Design review of a minibinder against a type VI secretion protein

The starting design is a 77-residue minibinder that sets a β-sheet and a helix against a type VI secretion protein, or possibly one domain of it. All structures and binding effects described here are predicted by computation, and none is measured.

Target sequence: MILRYAYGVGLSMLLSLAPSLASQTRDCPQIVSNVERLACFDQAAGTPAHVTKLQWSAPEQDSPTLRRVMTHEAGRSPEELTFRLEKGDDGLMISAPAIASVAPHPYLVISCVQNISRLQLVTAQPIDAGRVMVRLQGERGSTLATPWQVTENGQVLDAGRGLPGIEQIKPLIGAHRIQVESDNPAVDGLVFDAQGLDPLIDEARKACRW

Starting binder sequence: MKFEEALKKAKEFIKSNEEKLEIKDGDLIIEMAKKDFEGEIYYGIKMRYGDKMPLNTSVQNEEDLEKALKIFYDLLV

The binder's fourth strand runs along a target loop, where binder Thr57 and Ser58 hydrogen-bond to the backbone at target Ala100 and Ser101. On the second strand, binder Phe37 lies against target Ile99, Arg177 and Asp193, and the neighboring Glu38 forms a salt bridge with that arginine. The sheet also covers the target's Pro78 to Leu81 loop, while binder Lys46 bonds to the backbone of target Ala74 and Arg76. The binder's second helix meets target Leu54, Trp56 and Val102.

Each mutant is made from, and compared with, the best design so far, called the parent. Changes always refer to binder residues.

Mutant 1. Under the change of Lys20 to Ile, predicted affinity for the target goes down. In the parent, this first-strand lysine forms a salt bridge with target Glu79. Isoleucine is shorter and uncharged, and it finds no lasting contact. The binder also shifts, gaining contacts with target Leu54, Trp56 and Pro104 but losing the hydrogen bond from binder Asn56 to target His105. The lost charge pair, the shift or both may be responsible. The parent stays.

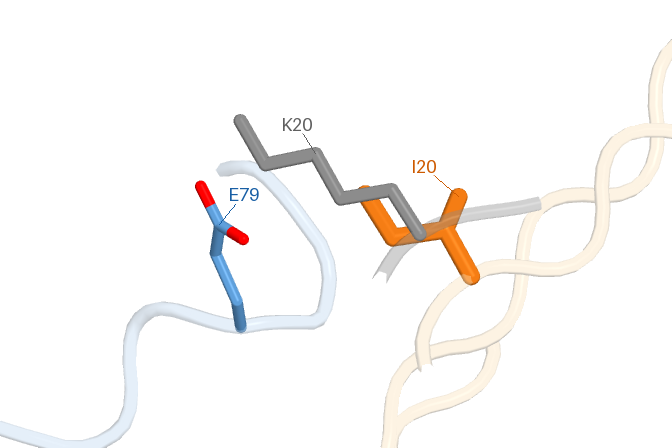
Lys20 to Ile beside target Glu79, with the old side chain in gray, the new one in orange and target residues in blue. In every panel, a dashed line is a polar contact in that particular model; the text goes by what most predictions agree on, which may be fewer bonds.

Mutant 2. For Phe37 to His, Lys46 to Trp and Leu75 to Tyr together, the predicted effect on binding is strongly unfavorable. No reliable complex emerges, so only the old contacts can guide an explanation. Histidine puts a smaller, more polar ring against target Ile99. Tryptophan lacks the flexible amine with which third-strand Lys46 reaches the target backbone, and tyrosine adds bulk where the helix meets target Leu54 and Trp56. Any of these could do the damage, and the parent is kept.

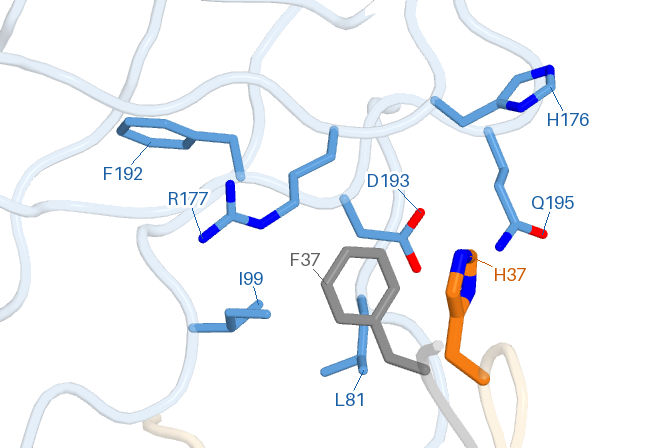
Phe37 to His, laid onto the parent's pose, near target Ile99, Arg177 and Asp193.

Mutant 3. Combining Glu38 to Asp, Thr57 to Ile and Ile71 to Leu weakens modelled binding. Aspartate keeps the charge at loop position 38 but is one carbon shorter, and the salt bridge to target Arg177 fades to a glancing contact. Ile57 has no hydroxyl, and the hydrogen bond to the backbone of target Ser101 disappears. Helix position 71 only grazes the target with either side chain, while binder Tyr42 loses contact with target Leu81. The missing polar interactions are the likeliest causes, though their shares cannot be separated. None of these changes is retained.

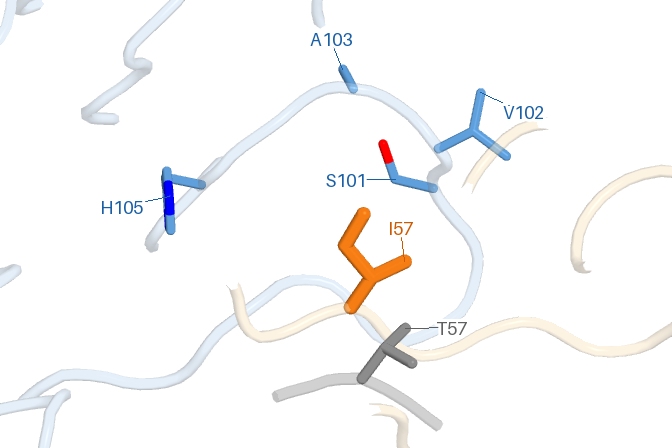
Thr57 to Ile beside target Ser101, Val102, Ala103 and His105.

Mutant 4. In the computational screen, Lys35 to Arg, Lys46 to Glu and Met53 to Ile together are predicted to weaken binding sharply. The binder has no trustworthy placement. Arginine enlarges the second-strand residue facing target Leu81, and isoleucine puts a branched side chain where a flexible loop methionine rests on target Met70 and Thr71. Glutamate at 46 cannot donate hydrogen bonds to backbone carbonyls as lysine can. That makes it a reasonable suspect, but an unproven one among three changes. The parent stands.

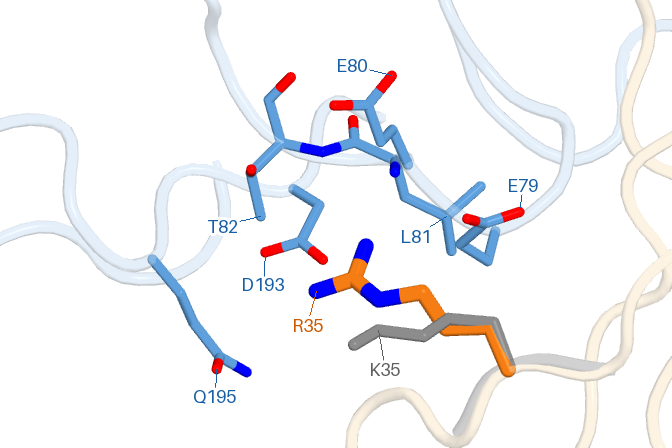
Lys35 to Arg, laid onto the parent's pose, near target Glu79, Leu81 and Asp193.

Mutant 5. With Asp64 to Glu, computed affinity falls. The aspartate, on the second helix, sits against target Val102, whereas the longer glutamate only brushes Val102 and Ala100. Binder Phe37 gains contact with target Val191, but binder Ser58 loses its backbone pairing with target Ala100 and Ser101. The extra length may be nudging the fourth strand away from the target loop. Asp64 is kept.

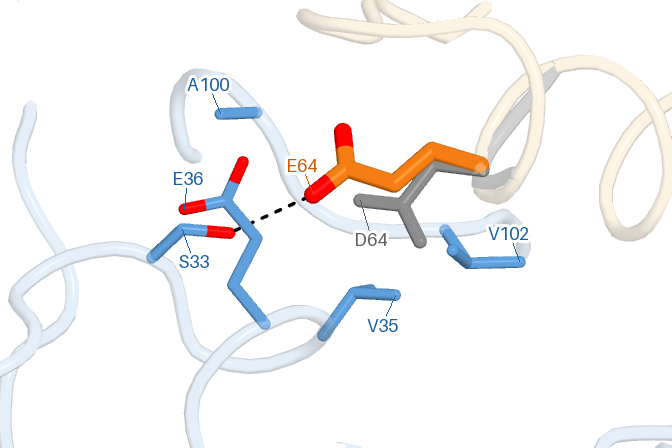
Asp64 to Glu, with the parent laid onto the new pose, near target Ala100 and Val102.

Mutant 6. The set of Lys35 to Gly, Ser58 to Tyr and Ile71 to His is predicted to be very unfavorable for binding. No dependable pose is found. Glycine removes the side chain that meets target Leu81 and tends to destabilize a strand. Tyrosine places a large ring where serine fits closely against the target's Ala100 and Ser101, and histidine makes a helix position near target Val102 more polar. A looser sheet and crowding at 58 are both plausible, but neither is tested alone. The parent is unchanged.

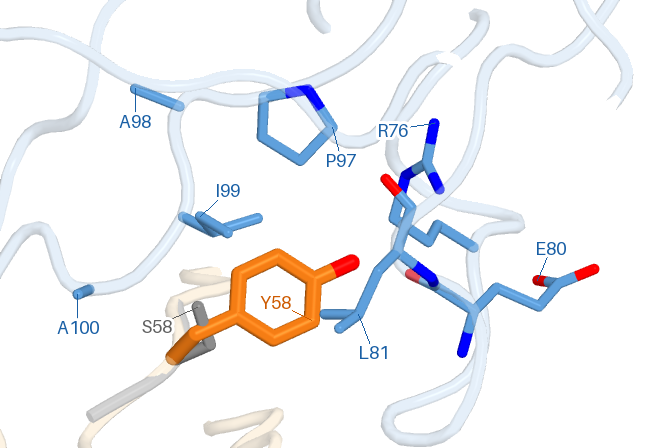
Ser58 to Tyr, laid onto the parent's pose, among target Leu81, Pro97, Ala98, Ile99 and Ala100.

Mutant 7. Ser58 to Asn strengthens predicted binding to the target. Serine bonds to the backbone of target Ala100 and Ser101. Asparagine keeps a bond to each, reaches the backbone of target Ala98 as well, and nestles against target Leu81 and Ile99. Its amide seems well sized to satisfy the loop's exposed backbone while filling a little more space. Elsewhere, binder Phe37 gains target Val191 and binder Thr57 bonds to the backbone of target Ala103, while binder Tyr42 and Asn56 lose their links to target Leu81 and His105, respectively. This mutant becomes the parent.

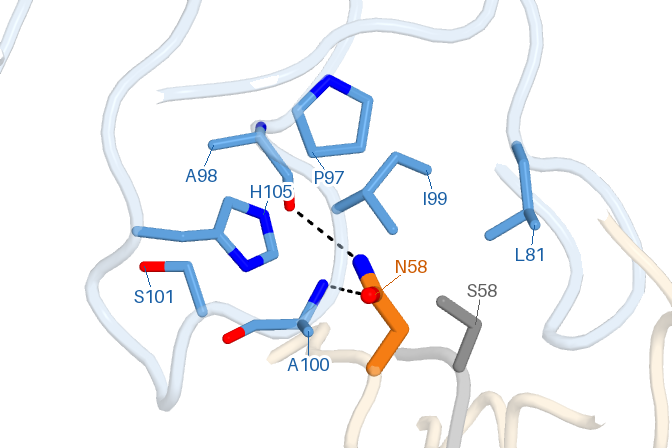
Ser58 to Asn among target Leu81, Ala98, Ile99, Ala100 and Ser101.

Mutant 8. The calculations predict that Gln60 to Ala leaves binding about the same. The glutamine, in the loop after the fourth strand, leans on target Ala100, which alanine only skims. That contact apparently contributes little. The parent keeps Gln60.

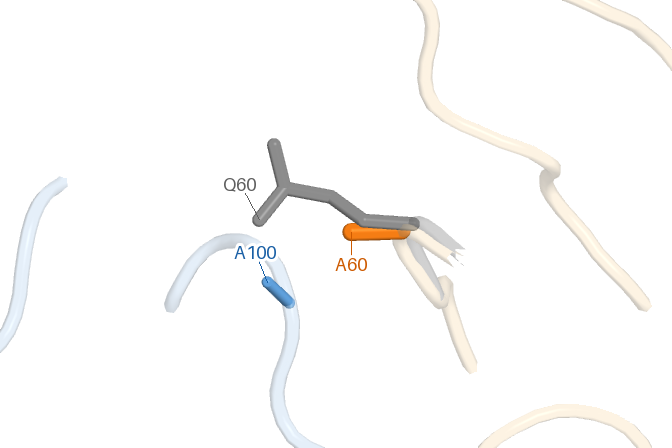
Gln60 to Ala, with the parent laid onto the new pose, beside target Ala100.

Mutant 9. Under Phe72 to Met, expected affinity drops. Neither side chain at this second-helix position holds a steady contact with the target, so direct contacts do not explain the result. Binder Asn58 loses its backbone pairing with target Ser101 and binder Leu55 leaves target Ala103, despite gains at target Leu81 and His105. The rigid ring may help hold the helix and sheet in their binding arrangement. Phe72 stays.

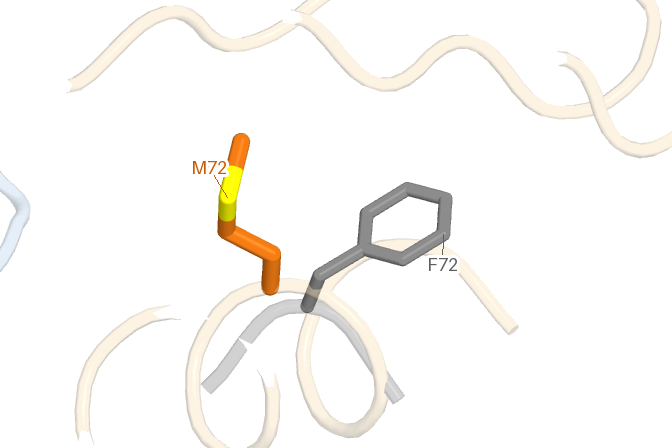
Phe72 to Met, with the parent laid onto the new pose and no target residue close enough to draw.

Mutant 10. For Asp36 to Glu, Gln60 to Ala and Leu75 to Glu together, the modelled effect on binding is favorable. Second-strand position 36 has no stable target contact before or after, and Ala60 again only skims target Ala100. Near the helix end, Leu75 rests on target Trp56, a contact that glutamate does not hold here. The binder shifts: its Met53 replaces Pro54 against target Ala74, its Thr57 trades a hydrogen bond with target Ala103 for one with His105, and its Leu55 leaves Ala103. These contacts do not clearly explain the gain. Gln60 to Ala is neutral alone, which hints at the other changes or the combination. All three pass into the new parent.

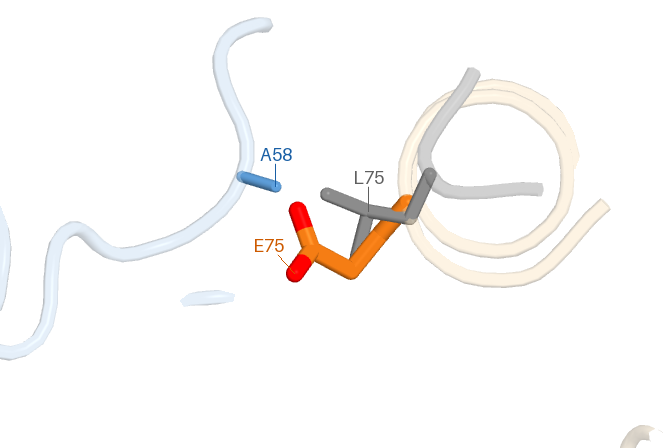
Leu75 to Glu, with the parent laid onto the new pose, near target Ala58.

Mutant 11. Glu19 to Lys leaves predicted binding essentially unchanged. Neither residue at this loop position engages the target, which probably explains why reversing the charge matters so little. The change is not carried forward.

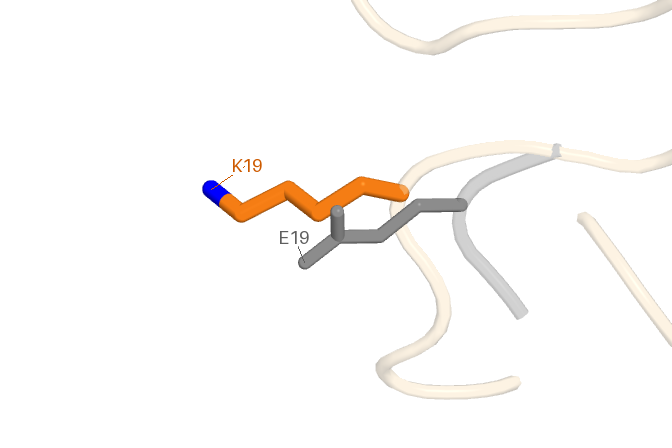
Glu19 to Lys, with no target residue close enough to draw.

Mutant 12. In the screen, Lys35 to Ala is predicted to strengthen binding. Lysine contacts target Leu81, while alanine sits against both Leu81 and Glu79. Binder Pro54 also regains target Ala74. The improvement comes even though binder Lys20 loses its salt bridge to target Glu79 and binder Lys67 leaves target Val102. A methyl group probably lets the sheet settle closer to the target loop, without the flexibility that glycine brings. This mutant becomes the parent.

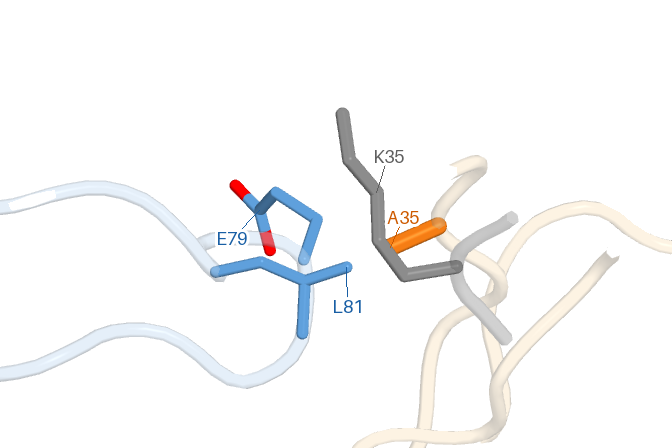
Lys35 to Ala beside target Glu79 and Leu81.

Mutant 13. Under Phe72 to Met, now made in the current parent, computed affinity falls steeply. No credible complex is obtained. In this parent the phenylalanine touches target Ala103, so methionine may cost a direct contact as well as support within the binder. That could explain why the loss is larger than in mutant 9. Phe72 is retained.

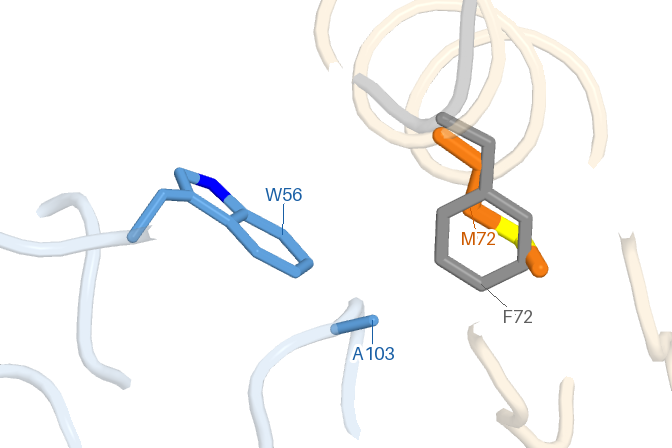
Phe72 to Met, laid onto the parent's pose, near target Trp56 and Ala103.

Mutant 14. For Glu38 to Gln, the predicted effect is highly unfavorable for binding. The binder can no longer be placed with confidence. Glutamate forms a salt bridge with target Arg177 while lying close to the like-charged target Glu139. Glutamine has nearly the same shape but no charge, so the attraction to the arginine appears to far outweigh any repulsion. Together with the shorter aspartate of mutant 3, this suggests that both charge and reach matter. Glu38 remains.

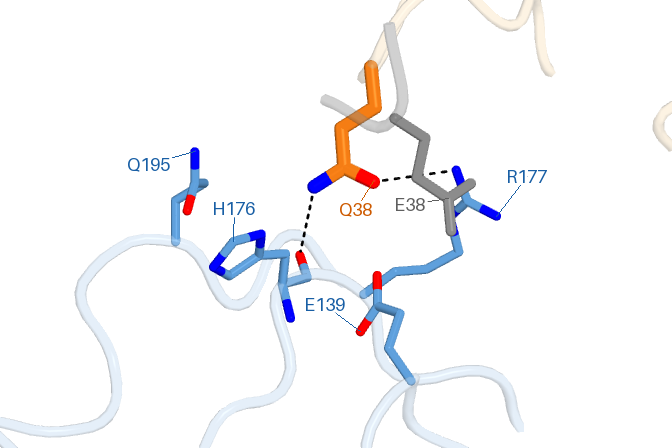
Glu38 to Gln, laid onto the parent's pose, near target Glu139, His176 and Arg177.

Mutant 15. Gly44 to Lys greatly weakens modelled binding. It yields no reliable pose. The third-strand glycine makes only faint contact with target Pro78, but its lack of a side chain may be what leaves room for the target loop. Lysine would probably crowd that space, whatever it might gain from the target's nearby glutamates. The parent is kept.

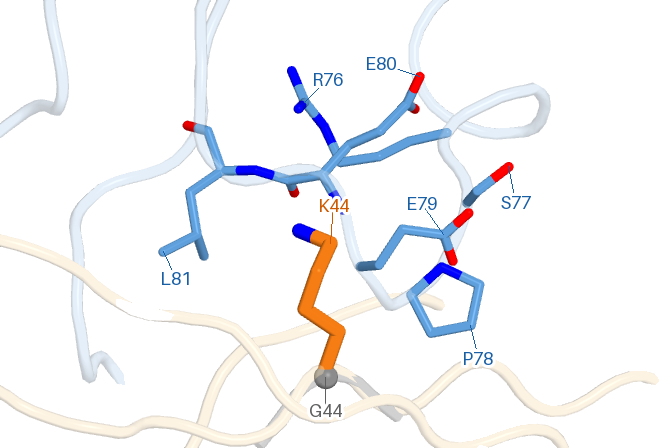
Gly44 to Lys, laid onto the parent's pose, against the target loop from Arg76 to Leu81.

Mutant 16. The screen predicts that Gly44 to Gln severely weakens binding. Again there is no convincing placement on the target. Since neutral glutamine fares as poorly as charged lysine, bulk beside target Pro78 is the more likely problem. Gly44 stays.

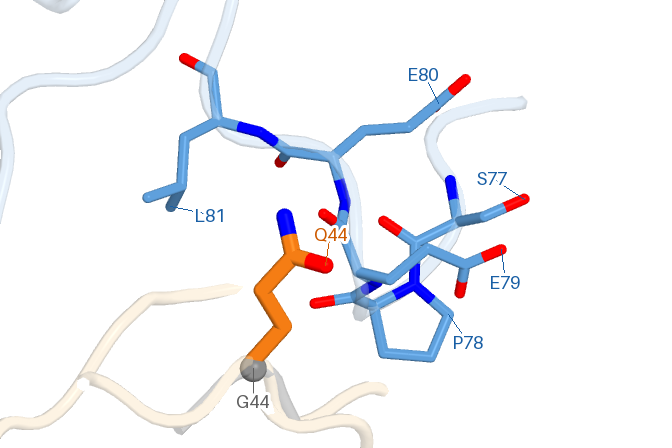
Gly44 to Gln, laid onto the parent's pose, against the target loop from Ser77 to Leu81.

The best design overall is mutant 12, which carries Lys35 to Ala, Asp36 to Glu, Ser58 to Asn, Gln60 to Ala and Leu75 to Glu. It is predicted to bind far better than the starting design, and its interface is modelled with confidence. In this complex, binder Ile71 and Glu75 both rest against target Trp56.

Final binder sequence: MKFEEALKKAKEFIKSNEEKLEIKDGDLIIEMAKAEFEGEIYYGIKMRYGDKMPLNTNVANEEDLEKALKIFYDELV

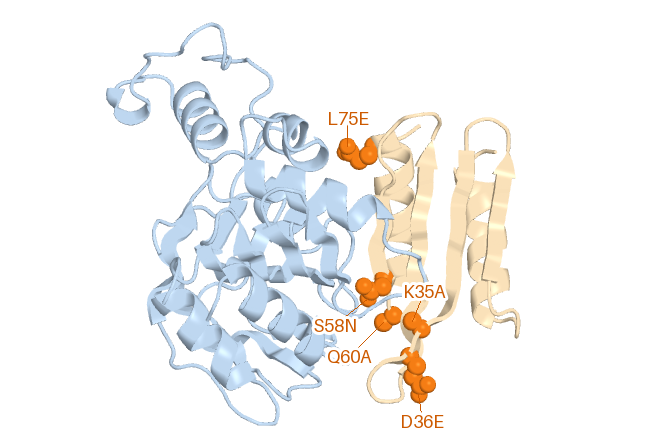
The whole final complex, with the target in pale blue, the binder in pale orange and the side chains that differ from the start as orange spheres.

The predictions favor a binder that hydrogen-bonds to the backbone of the target's Ala98 to Ser101 loop, with asparagine at binder position 58 and, on less direct evidence, threonine at 57. They favor a full-length acidic side chain at binder position 38 to pair with target Arg177. Facing the target's Pro78 to Leu81 loop, they favor leaving room, with alanine at 35 and glycine at 44. On the binder's helix, aspartate is preferred at 64 and phenylalanine at 72.

Binder Phe37, against target Ile99 and Val191, and binder Lys46, against the backbone of target Ala74 and Arg76, also look worth keeping, although they are only ever changed in combinations. Binder positions 19 and 60 tolerate the substitutions tried. The changes that the predictions argue against are a long side chain at 44, loss of charge at 38, a longer acid at 64, methionine at 72 and isoleucine at 20.